# Reading a Binder Interface, One Substitution at a Time

The surface in question is built from separate stretches of the target's chain: its very beginning, a loop rich in exposed backbone and basic side chains, and a helix near its end that offers both acidic and greasy side chains. The target is 3-deoxy-D-manno-octulosonate 8-phosphate phosphatase from the FCB group of bacteria, an enzyme in the pathway that makes a sugar of the bacterial outer membrane. The binder is a 93-residue helical miniprotein.

Target sequence: MVARLKNIRLLLLDVDGVLTDGGVYYSEDGDEMKKFNIQDGYGIVRVQRAGIVVGIITGRVSSIVTRRARELGITHIRQNMEDKVSAYEDILTSQGVTDAETAYIGDDEPDLPVLKRAGFSAAPADAVDAVRRSVSYVCKREGGRGAVREVIDLILRSRRNV

Starting binder sequence: SDEEELKLYAELDGEMEEMVKKYPFLKEVHRLFLNTALHYFLEHEEVKEKDFRKTMTDFYKKNILKKYLKRKGIVEEMLDTFIRAMVIWAKHQ

The predicted pose of the binder on its target:
Amino acid sequence: MVARLKNIRLLLLDVDGVLTDGGVYYSEDGDEMKKFNIQDGYGIVRVQRAGIVVGIITGRVSSIVTRRARELGITHIRQNMEDKVSAYEDILTSQGVTDAETAYIGDDEPDLPVLKRAGFSAAPADAVDAVRRSVSYVCKREGGRGAVREVIDLILRSRRNV
Amino acid sequence: SDEEELKLYAELDGEMEEMVKKYPFLKEVHRLFLNTALHYFLEHEEVKEKDFRKTMTDFYKKNILKKYLKRKGIVEEMLDTFIRAMVIWAKHQ
């Protein structure tokens, strides 16, 4: 149950509604925009420095996501994934980790199959009802407003020796 | 000793798993307890058992007890087991 936070070796993230607030923003020229959270970014760097691998699974395709992942040192990115379970299994296999060693943060119904498998599942405060009812932990913070940082702080706290 | 406490934690965790197998409705109850406990740990650097137990018991009485009155003995056993496990967990984090 909760004791398995100490065993987390892999943190997997949805993008829209998790790293972002779920807004879809276009310019008049049709360029897409995304807003990320600085506190989430710092947390992602810190959790990787603690030896936890971070990955992204998203149903959309965005060079913005690729750029953000590069900035944060995230090397496991799966975009254009309608079947998120396939992407999840591929990453777990490549890292030699189990469901029990994996944390996943998601916000919407496409995330449910992965959320049900992950050893620790979490959702932002503003995730859809079906997701909030199914996860181990519902954040106090919203998507794109520190929810990812909140989960990271829990993981890092579980690994302190004092 | 730390070794004895970690052994007890594993036993308590196993007890909760068996309770959920026997009473599947406890899966949702455990989830609510866990969510409340993790919020508490984020807000409190040091976890004092007395204060944590009060917080969890108050949460149970306010949010859970009424729904499960006919089975309150089973739920209260899960709550006590959960509190004892989480105090050890927090001490060794």

The binder's second helix does most of the work. It lies along the target's loop from Arg132 to Lys140 and reaches the target's late helix around Asp153, Leu154 and Arg157. The binder's fourth helix covers the start of the target chain, from Met1 to Lys6.

Structures and outcomes alike are computed: each verdict is a structure prediction model's view of the interface, not a lab result. Whether any of these designs really binds is unknown. Each variant is compared with the parent sequence, meaning the best design so far.

## 1. L38W + V47G

What happens when Leu38, in the middle of the binder's second helix, becomes Trp, and Val47, in the loop after it, becomes Gly?

Prediction: the variant is expected to be a weaker binder, and the starting design remains the parent sequence. Leu38 packs on the target's Phe120, Tyr137 and Leu154, while Val47 only grazes Arg157. With both changed, the model has no settled placement for the binder, so no new contacts can be read. Trp may be too large for the space Leu fills, though the two substitutions are not separated.

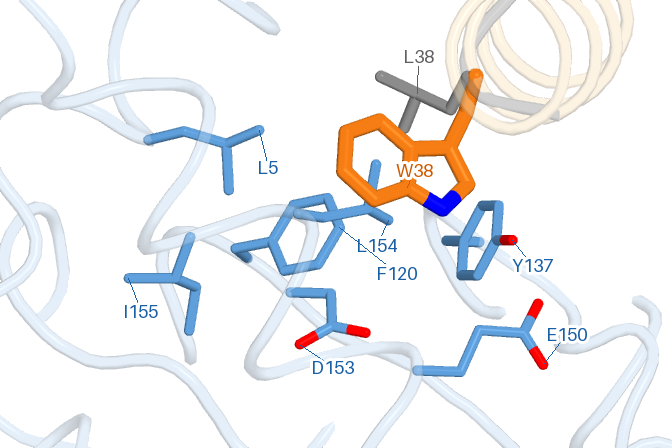
L38W near the target's Phe120, Tyr137 and Leu154, with the old side chain gray, the new one orange and the target's residues blue, the variant laid onto the earlier design's pose. In every panel, a dashed line is a polar contact in that particular model; the text goes by what most predictions agree on, which may be fewer bonds.

## 2. E17K + N35R + E46D + V47M

How does the starting design respond to Lys at 17 in the first helix, Arg at 35 in the second, and Asp and Met at 46 and 47 in the following loop?

Prediction: the modelled interface deteriorates, and the parent sequence stands. Asn35 is the main contact at stake, its side chain hydrogen-bonding to the backbone of the target's Val138. Glu17 lightly touches Met1, and residues 46 and 47 lightly touch Arg157. The variant's pose is too uncertain to show what replaces them. Arg is longer than Asn and charged, so it may not fit the same spot, but any of the four could contribute.

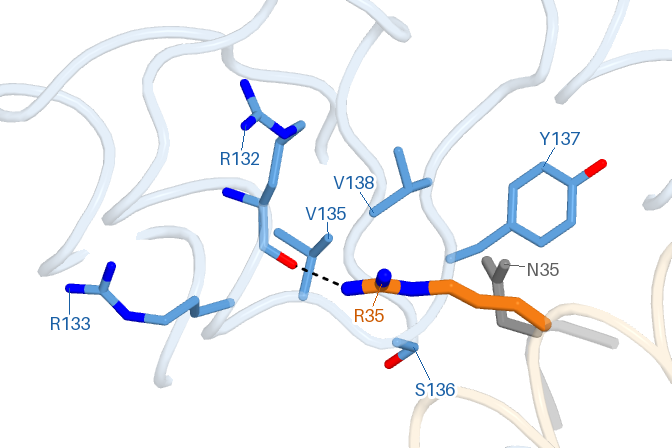
N35R beside the target's Arg133, Tyr137 and Val138.

## 3. D13W + R31V + E45D + M86V

What if four places change in the starting design: Asp13 in helix 1 to Trp, Arg31 in helix 2 to Val, Glu45 in the loop to Asp, and Met86 in helix 4 to Val?

Prediction: this variant comes out behind, and nothing is carried forward. Arg31 packs on the target's Arg133 and hydrogen-bonds to its backbone. Glu45 forms a salt bridge with Arg160 and a backbone hydrogen bond to Arg157, Met86 packs on Val2, and Asp13 has only a slight touch on Met1. The model cannot place the new version reliably. One likely cost is that Val's side chain cannot hydrogen-bond as Arg's does, but the blame cannot be divided.

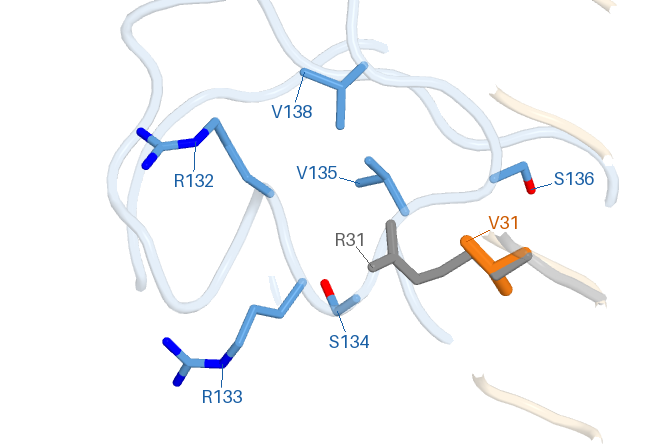
R31V near the target's Arg132, Arg133 and Val135, the variant laid onto the earlier design's pose.

## 4. R31W

Position 31 now changes alone in the starting design. What does Trp do there?

Prediction: the result is level with the parent sequence, which is kept. The Trp side chain hydrogen-bonds to the backbone of the target's Arg132 and Val135 and packs on Arg132, Arg133 and Val138. Elsewhere, the binder's Gln93 gains contacts with Arg4 and Leu5 but leaves Ser158, and Phe41 rather than Leu38 now packs on Leu154. These gains and losses may roughly cancel.

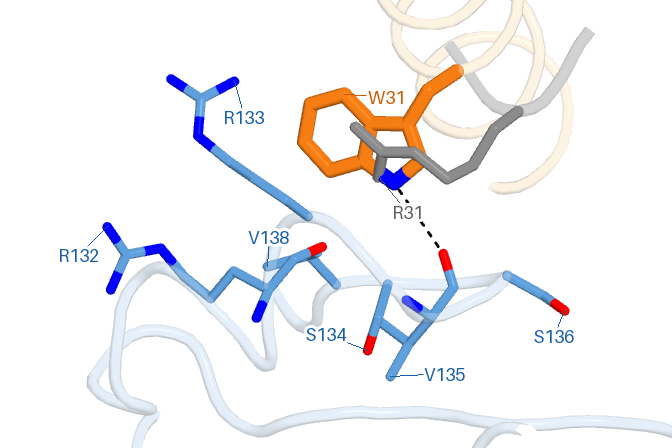
R31W with the target's Arg132, Arg133, Val135 and Val138.

## 5. R31Q + F41Y

What if Arg31 of the starting design becomes Gln while Phe41, further along the same helix, becomes Tyr?

Prediction: the modelled interface improves, and both substitutions enter the parent sequence. The Gln31 side chain hydrogen-bonds to the backbone of the target's Arg132 and Val135 and still packs on Arg133. Phe41 offers only a backbone hydrogen bond to Arg157; Tyr41 keeps it and also packs on Leu154 and Arg157. Gln is polar but uncharged, which may suit a stretch that already holds two Arg residues. The pair's shares remain unresolved.

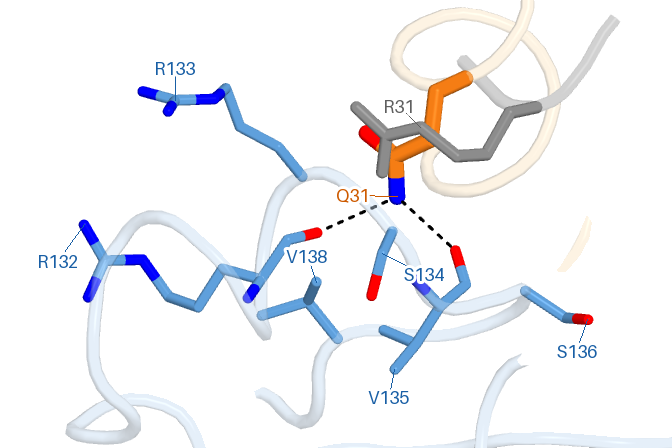
R31Q near the target's Arg132, Arg133 and Val135.

## 6. L6M + D13Y + Y41E + Q93R

How does the new parent sequence take Met at 6 and Tyr at 13 in helix 1, Glu at 41 in helix 2, and Arg at 93 at the chain's end?

Prediction: the variant falls far behind and is dropped. Asp13 now hydrogen-bonds to the backbone of the target's Met1, Tyr41 packs on Leu154 and Arg157, and Gln93 packs on Arg4 while hydrogen-bonding to the backbone of Leu5. Leu6 adds only a slight touch on Arg4. No dependable pose survives the changes. Arg93 would bring positive charge close to the target's own Arg4, a plausible penalty among several.

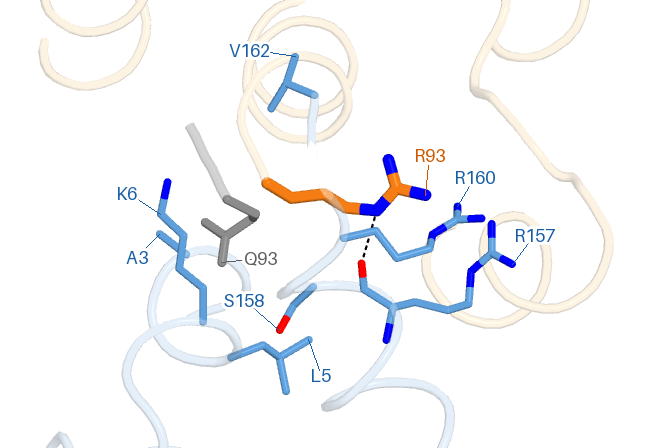
Q93R near the target's Leu5, Lys6, Arg157 and Ser158.

## 7. Y41F + E46F

What follows if Tyr41 returns to Phe and Glu46, in the nearby loop, also becomes Phe?

Prediction: the variant is expected to be a weaker binder, so Tyr41 and Glu46 stay. Phe41 keeps the backbone hydrogen bond to the target's Arg157 but loses the packing on Leu154 and Arg157. Residue 46 touches Arg157 only lightly, before and after. The lost packing fits the result, although E46F could also matter.

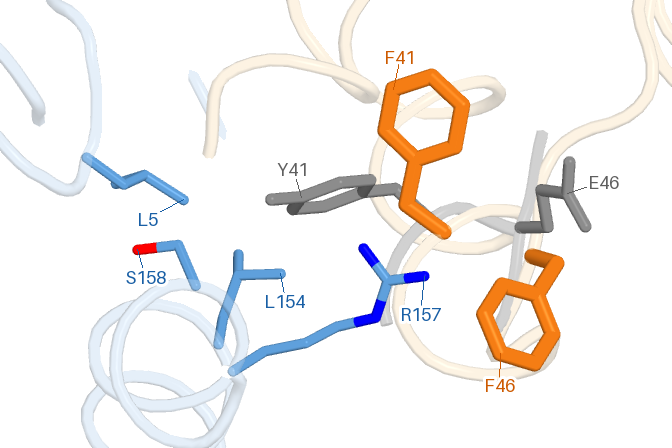
Y41F and E46F near the target's Leu154, Arg157 and Ser158.

## 8. D13K

Asp13 sits in the binder's first helix, facing the start of the target chain. What does Lys do in its place?

Prediction: the modelled interface deteriorates sharply, and the parent sequence is unchanged. Asp13 packs on the target's Met1 and hydrogen-bonds to its backbone; with Lys, the model loses its grip on the pose. As the only substitution, D13K accounts for the whole drop. Swapping a negative charge for a positive one is the likeliest reason.

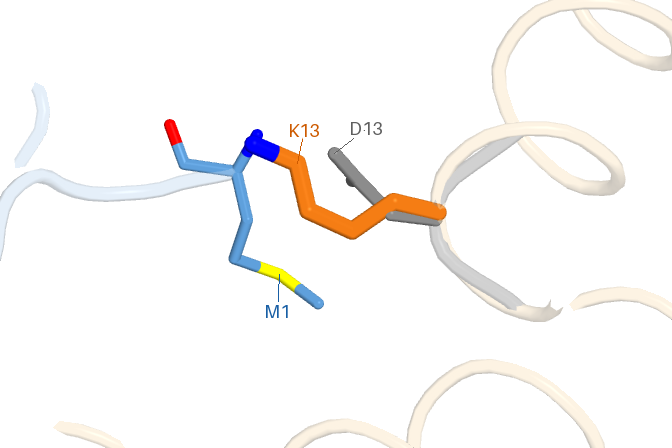
D13K beside the target's Met1, the variant laid onto the earlier design's pose.

## 9. L42M

Leu42 is on the second helix, against the target's late helix. What does Met change?

Prediction: the variant comes out ahead, and L42M joins the parent sequence. Yet both residues pack on the same pair, the target's Asp153 and Leu154. Met is more flexible than Leu and may settle better there, but the contacts themselves do not explain the gain.

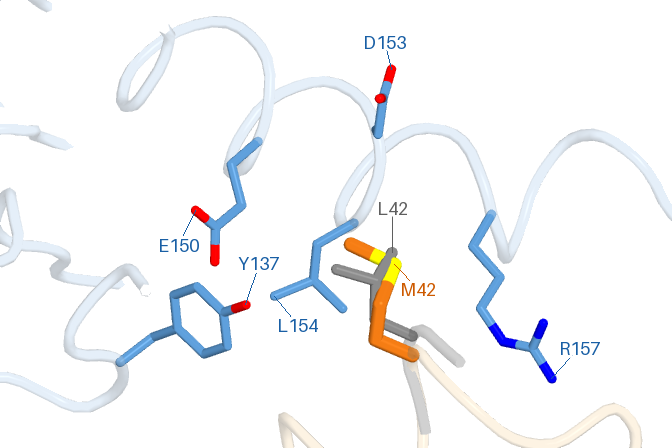
L42M with the target's Glu150, Asp153 and Leu154.

## 10. Y41Q + W89M

What if two aromatic residues go at once, Tyr41 to Gln in helix 2 and Trp89 to Met in helix 4?

Prediction: the variant is expected to be a much weaker binder, and both aromatics remain. Gln41 keeps just a faint touch on the target's Arg157, without Tyr's packing or its backbone hydrogen bond. Met89 packs on Arg4 instead of Val2 and Leu5. Tyr9 and Asp13 pick up contacts with Val2, but Gln31 and Leu34 lose some of theirs. Losing broad aromatic surface probably hurts, with the two shares unknown.

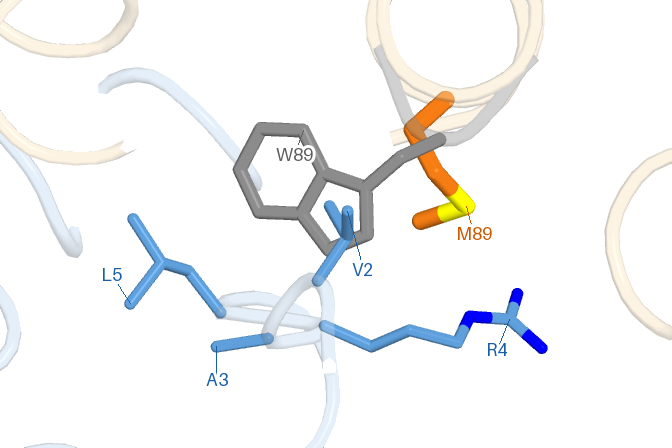
W89M near the target's Val2, Arg4 and Leu5.

## 11. L6F + E43K + H92A + Q93M

How does the parent sequence fare with Phe at 6 in helix 1, Lys at 43 in helix 2, Ala at 92 in helix 4, and Met at 93 just beyond?

Prediction: this variant lands far behind, and none of its substitutions is kept. Glu43 forms a salt bridge with the target's Lys140, whereas Lys43 holds no lasting contact. Met93 still packs on Arg4 but loses the hydrogen bond to the backbone of Leu5. Phe6 gains packing on Arg4, and residue 92 has light contacts in either form. Like charges at 43 and Lys140 would repel, a probable but unisolated cause.

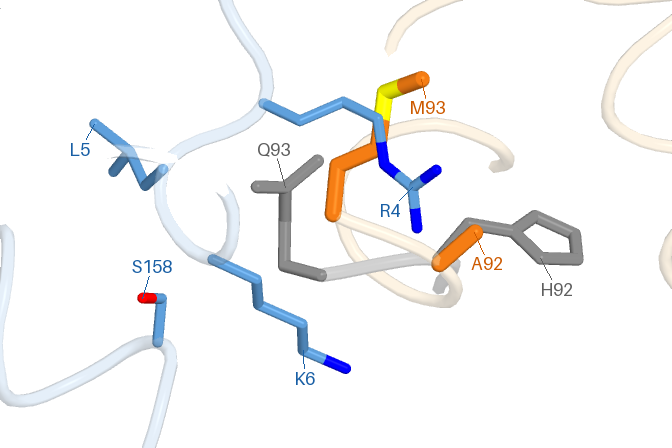
Q93M and H92A near the target's Arg4, Leu5 and Lys6.

## 12. K27A + R71D + M86F + H92F

Two substitutions here lie away from the target, K27A in helix 2 and R71D in a loop; two are in helix 4, M86F and H92F. What is their joint effect?

Prediction: the modelled interface improves, and all four enter the parent sequence. Residues 27 and 71 have no lasting target contact before or after. Phe86 gains a light touch on the target's Met1, and Phe92 keeps the light touches of His92 on Arg4 and Lys6. Nearby, Trp89 gains a hydrogen bond to the backbone of Val2, and Tyr9 takes over packing on Met1 from Asp13. These shifts are too small to explain the gain with confidence.

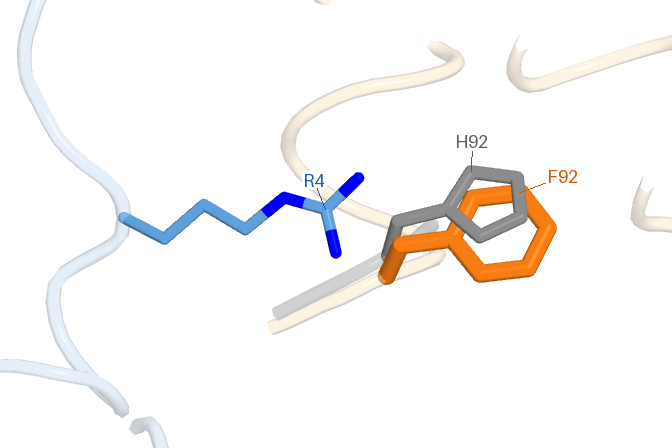
H92F beside the target's Arg4.

## 13. Y41Q + F82L

What happens when Tyr41 becomes Gln and Phe82, in helix 4, becomes Leu?

Prediction: the variant comes out far behind, and the parent sequence holds. Gln41 retains the backbone hydrogen bond to the target's Arg157 but not the packing on Leu154 and Arg157. Leu82 loses Phe's packing on Met1. Tyr9, Gln31 and Leu34 each lose a contact too, while His30 and Leu38 gain one. Gln offers no aromatic ring to cover Leu154, a likely part of the cost.

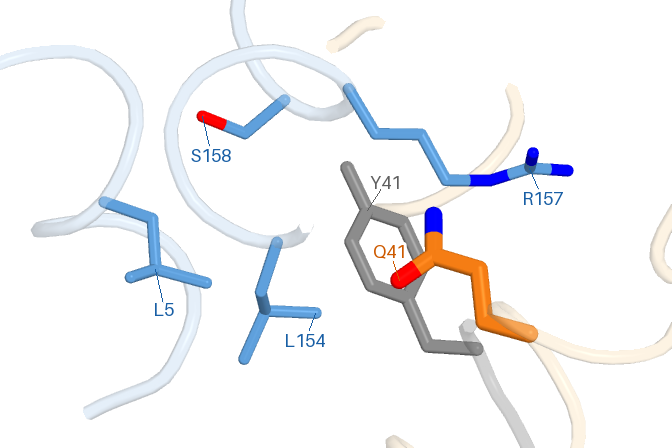
Y41Q near the target's Leu154, Arg157 and Ser158.

## 14. Q31W

Trp returns to position 31, this time replacing Gln in the improved background. Does it fit?

Prediction: the variant is expected to be a far weaker binder, so Gln31 stays. Trp31 keeps the side-chain hydrogen bonds to the backbone of the target's Arg132 and Val135, and even adds packing on Arg132. However, the neighboring Asn35 loses its packing on Val138. The bulkier ring may disturb that neighbor, though one lost contact hardly explains so large a drop.

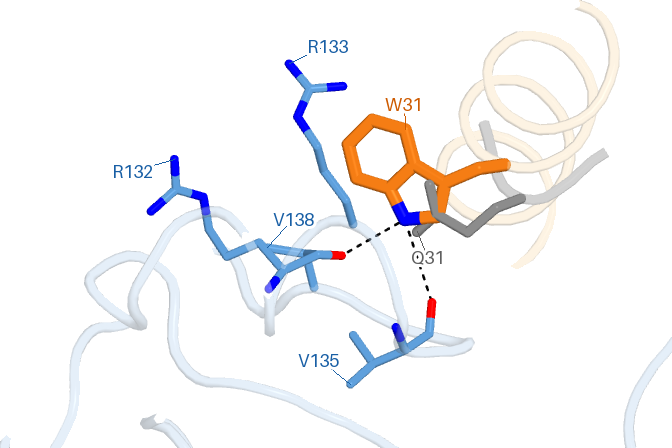
Q31W with the target's Arg132, Arg133, Val135 and Val138.

## 15. Q31H

What about His at 31, a smaller ring than Trp?

Prediction: the modelled interface deteriorates, less severely than with Trp, and Gln31 is retained. His31 keeps all of Gln's contacts and adds a side-chain hydrogen bond to the backbone of the target's Arg133. On contacts alone it should do no worse, so they leave this result unexplained.

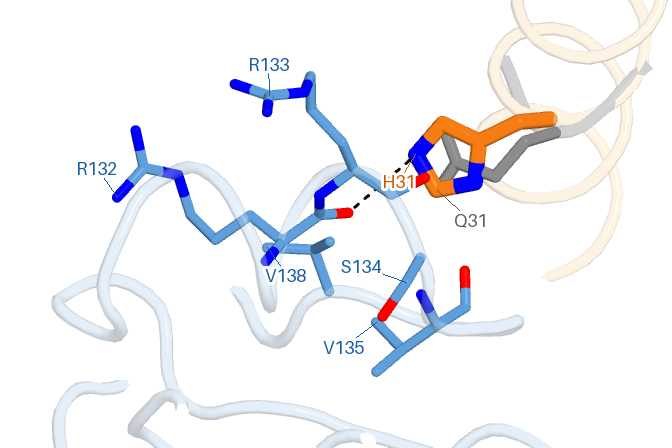
Q31H near the target's Arg132, Arg133 and Val135.

## 16. F82L

Here Phe82 changes to Leu by itself. How much depends on the aromatic ring?

Prediction: there is essentially no difference, and the parent sequence keeps Phe82. Leu82 only brushes the target's Met1, where Phe82 packs on it, but Leu34 gains packing on the same residue, which may compensate. Since F82L alone is neutral, most of the loss in variant 13 probably traces to Y41Q, unless the two interact.

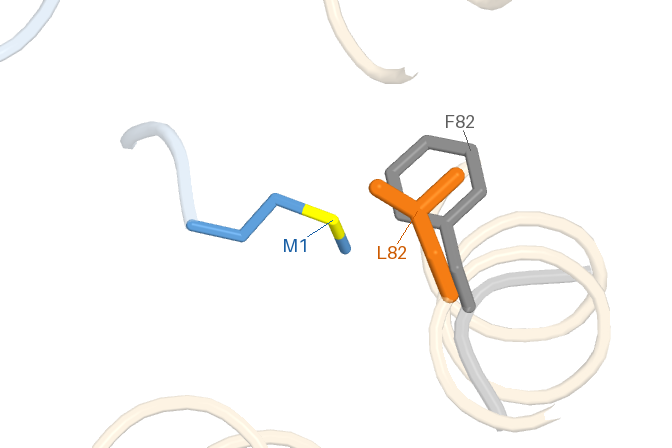
F82L beside the target's Met1.

## 17. Q31W + L38Y + E43M + A85V

What if three interface positions in helix 2 change together, to Trp31, Tyr38 and Met43, along with Ala85 to Val in helix 4?

Prediction: the variant is expected to be a much weaker binder, and it is set aside. Leu38 packs on the target's Ser136 and Tyr137, Glu43 pairs with Lys140, and Ala85 merely brushes Met1. The model finds no trustworthy arrangement for the new set. Met43 cannot replace Glu's negative charge, and Q31W is already costly alone; the other shares are unclear.

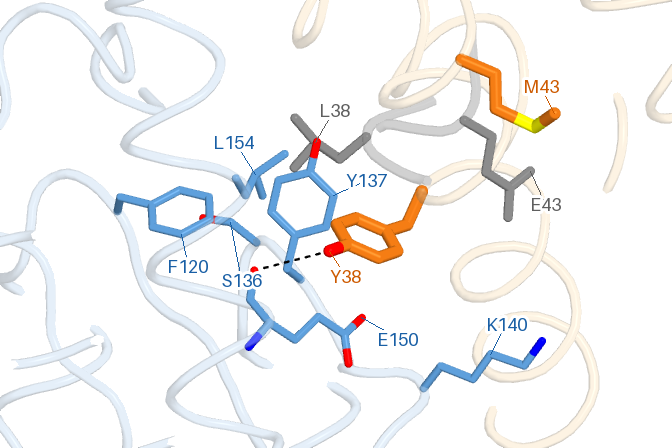
L38Y and E43M near the target's Ser136, Tyr137 and Lys140.

## 18. L34F + F86Y

How does the parent sequence respond to Phe at 34 in helix 2 and Tyr at 86 in helix 4?

Prediction: the variant comes out far behind, and neither substitution is adopted. Phe34 packs on the target's Val2 and Ser136, just as Leu34 does, while Tyr86 loses the light touch on Met1. Around them, Phe82 loses its packing on Met1 and Trp89 its hydrogen bond to the backbone of Val2. The larger ring at 34 may push the helices slightly out of place, but the pair is not separated.

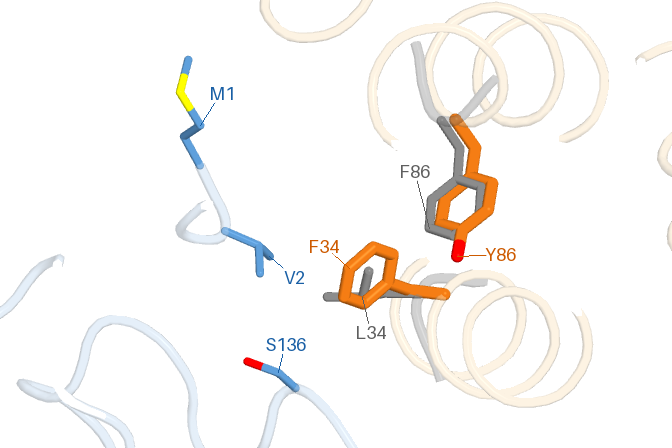
L34F and F86Y near the target's Met1, Val2 and Ser136.

## The overall best

The best design is the parent sequence left by variant 12. It carries K27A, R31Q, F41Y, L42M, R71D, M86F and H92F, and is predicted to be a far stronger binder than the starting design.

Final binder sequence: SDEEELKLYAELDGEMEEMVKKYPFLAEVHQLFLNTALHYYMEHEEVKEKDFRKTMTDFYKKNILKKYLKDKGIVEEMLDTFIRAFVIWAKFQ

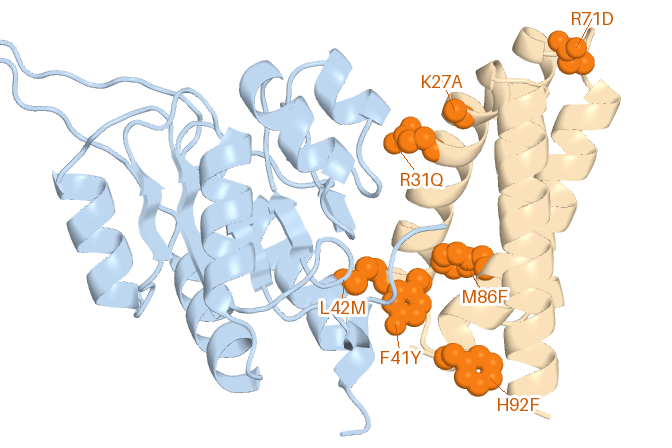
The whole final complex, with the target pale blue, the binder pale orange, and the side chains that differ from the start shown as orange spheres.

## What this target wants from a binder

The predictions favor a second helix that reads the target's loop through polar side chains. Gln31 reaches the backbone of the target's Arg132 and Val135, and in the improved background both Trp and His do worse there. Asn35 reaches the backbone of Val138; its replacement by Arg was tried only in company, so its importance is likely rather than shown. His39, never varied, contacts Tyr137, Val138 and Lys140.

Facing the target's late helix, position 41 favors Tyr, which covers Leu154 and Arg157. Phe, Gln and Glu all appear in weaker variants, though always with other changes. Met is preferred over Leu at 42. At 38 a mid-sized greasy residue such as Leu seems to suit, since the variants with Trp and Tyr both fall behind, again in company.

Charge matters at the edges. A negative residue at 43 suits the target's Lys140, and Asp13 suits the start of the target chain, where Lys alone is predicted to be very costly. Adding positive charge at 43 or 93, near the target's basic residues, looks unwise.

Over the target's first residues, the predictions favor keeping Trp89 and Gln93, while position 82 accepts either Phe or Leu. A final caution: more contacts do not guarantee a better prediction, as His31 shows, and similar contacts can hide a real difference, as Met42 shows.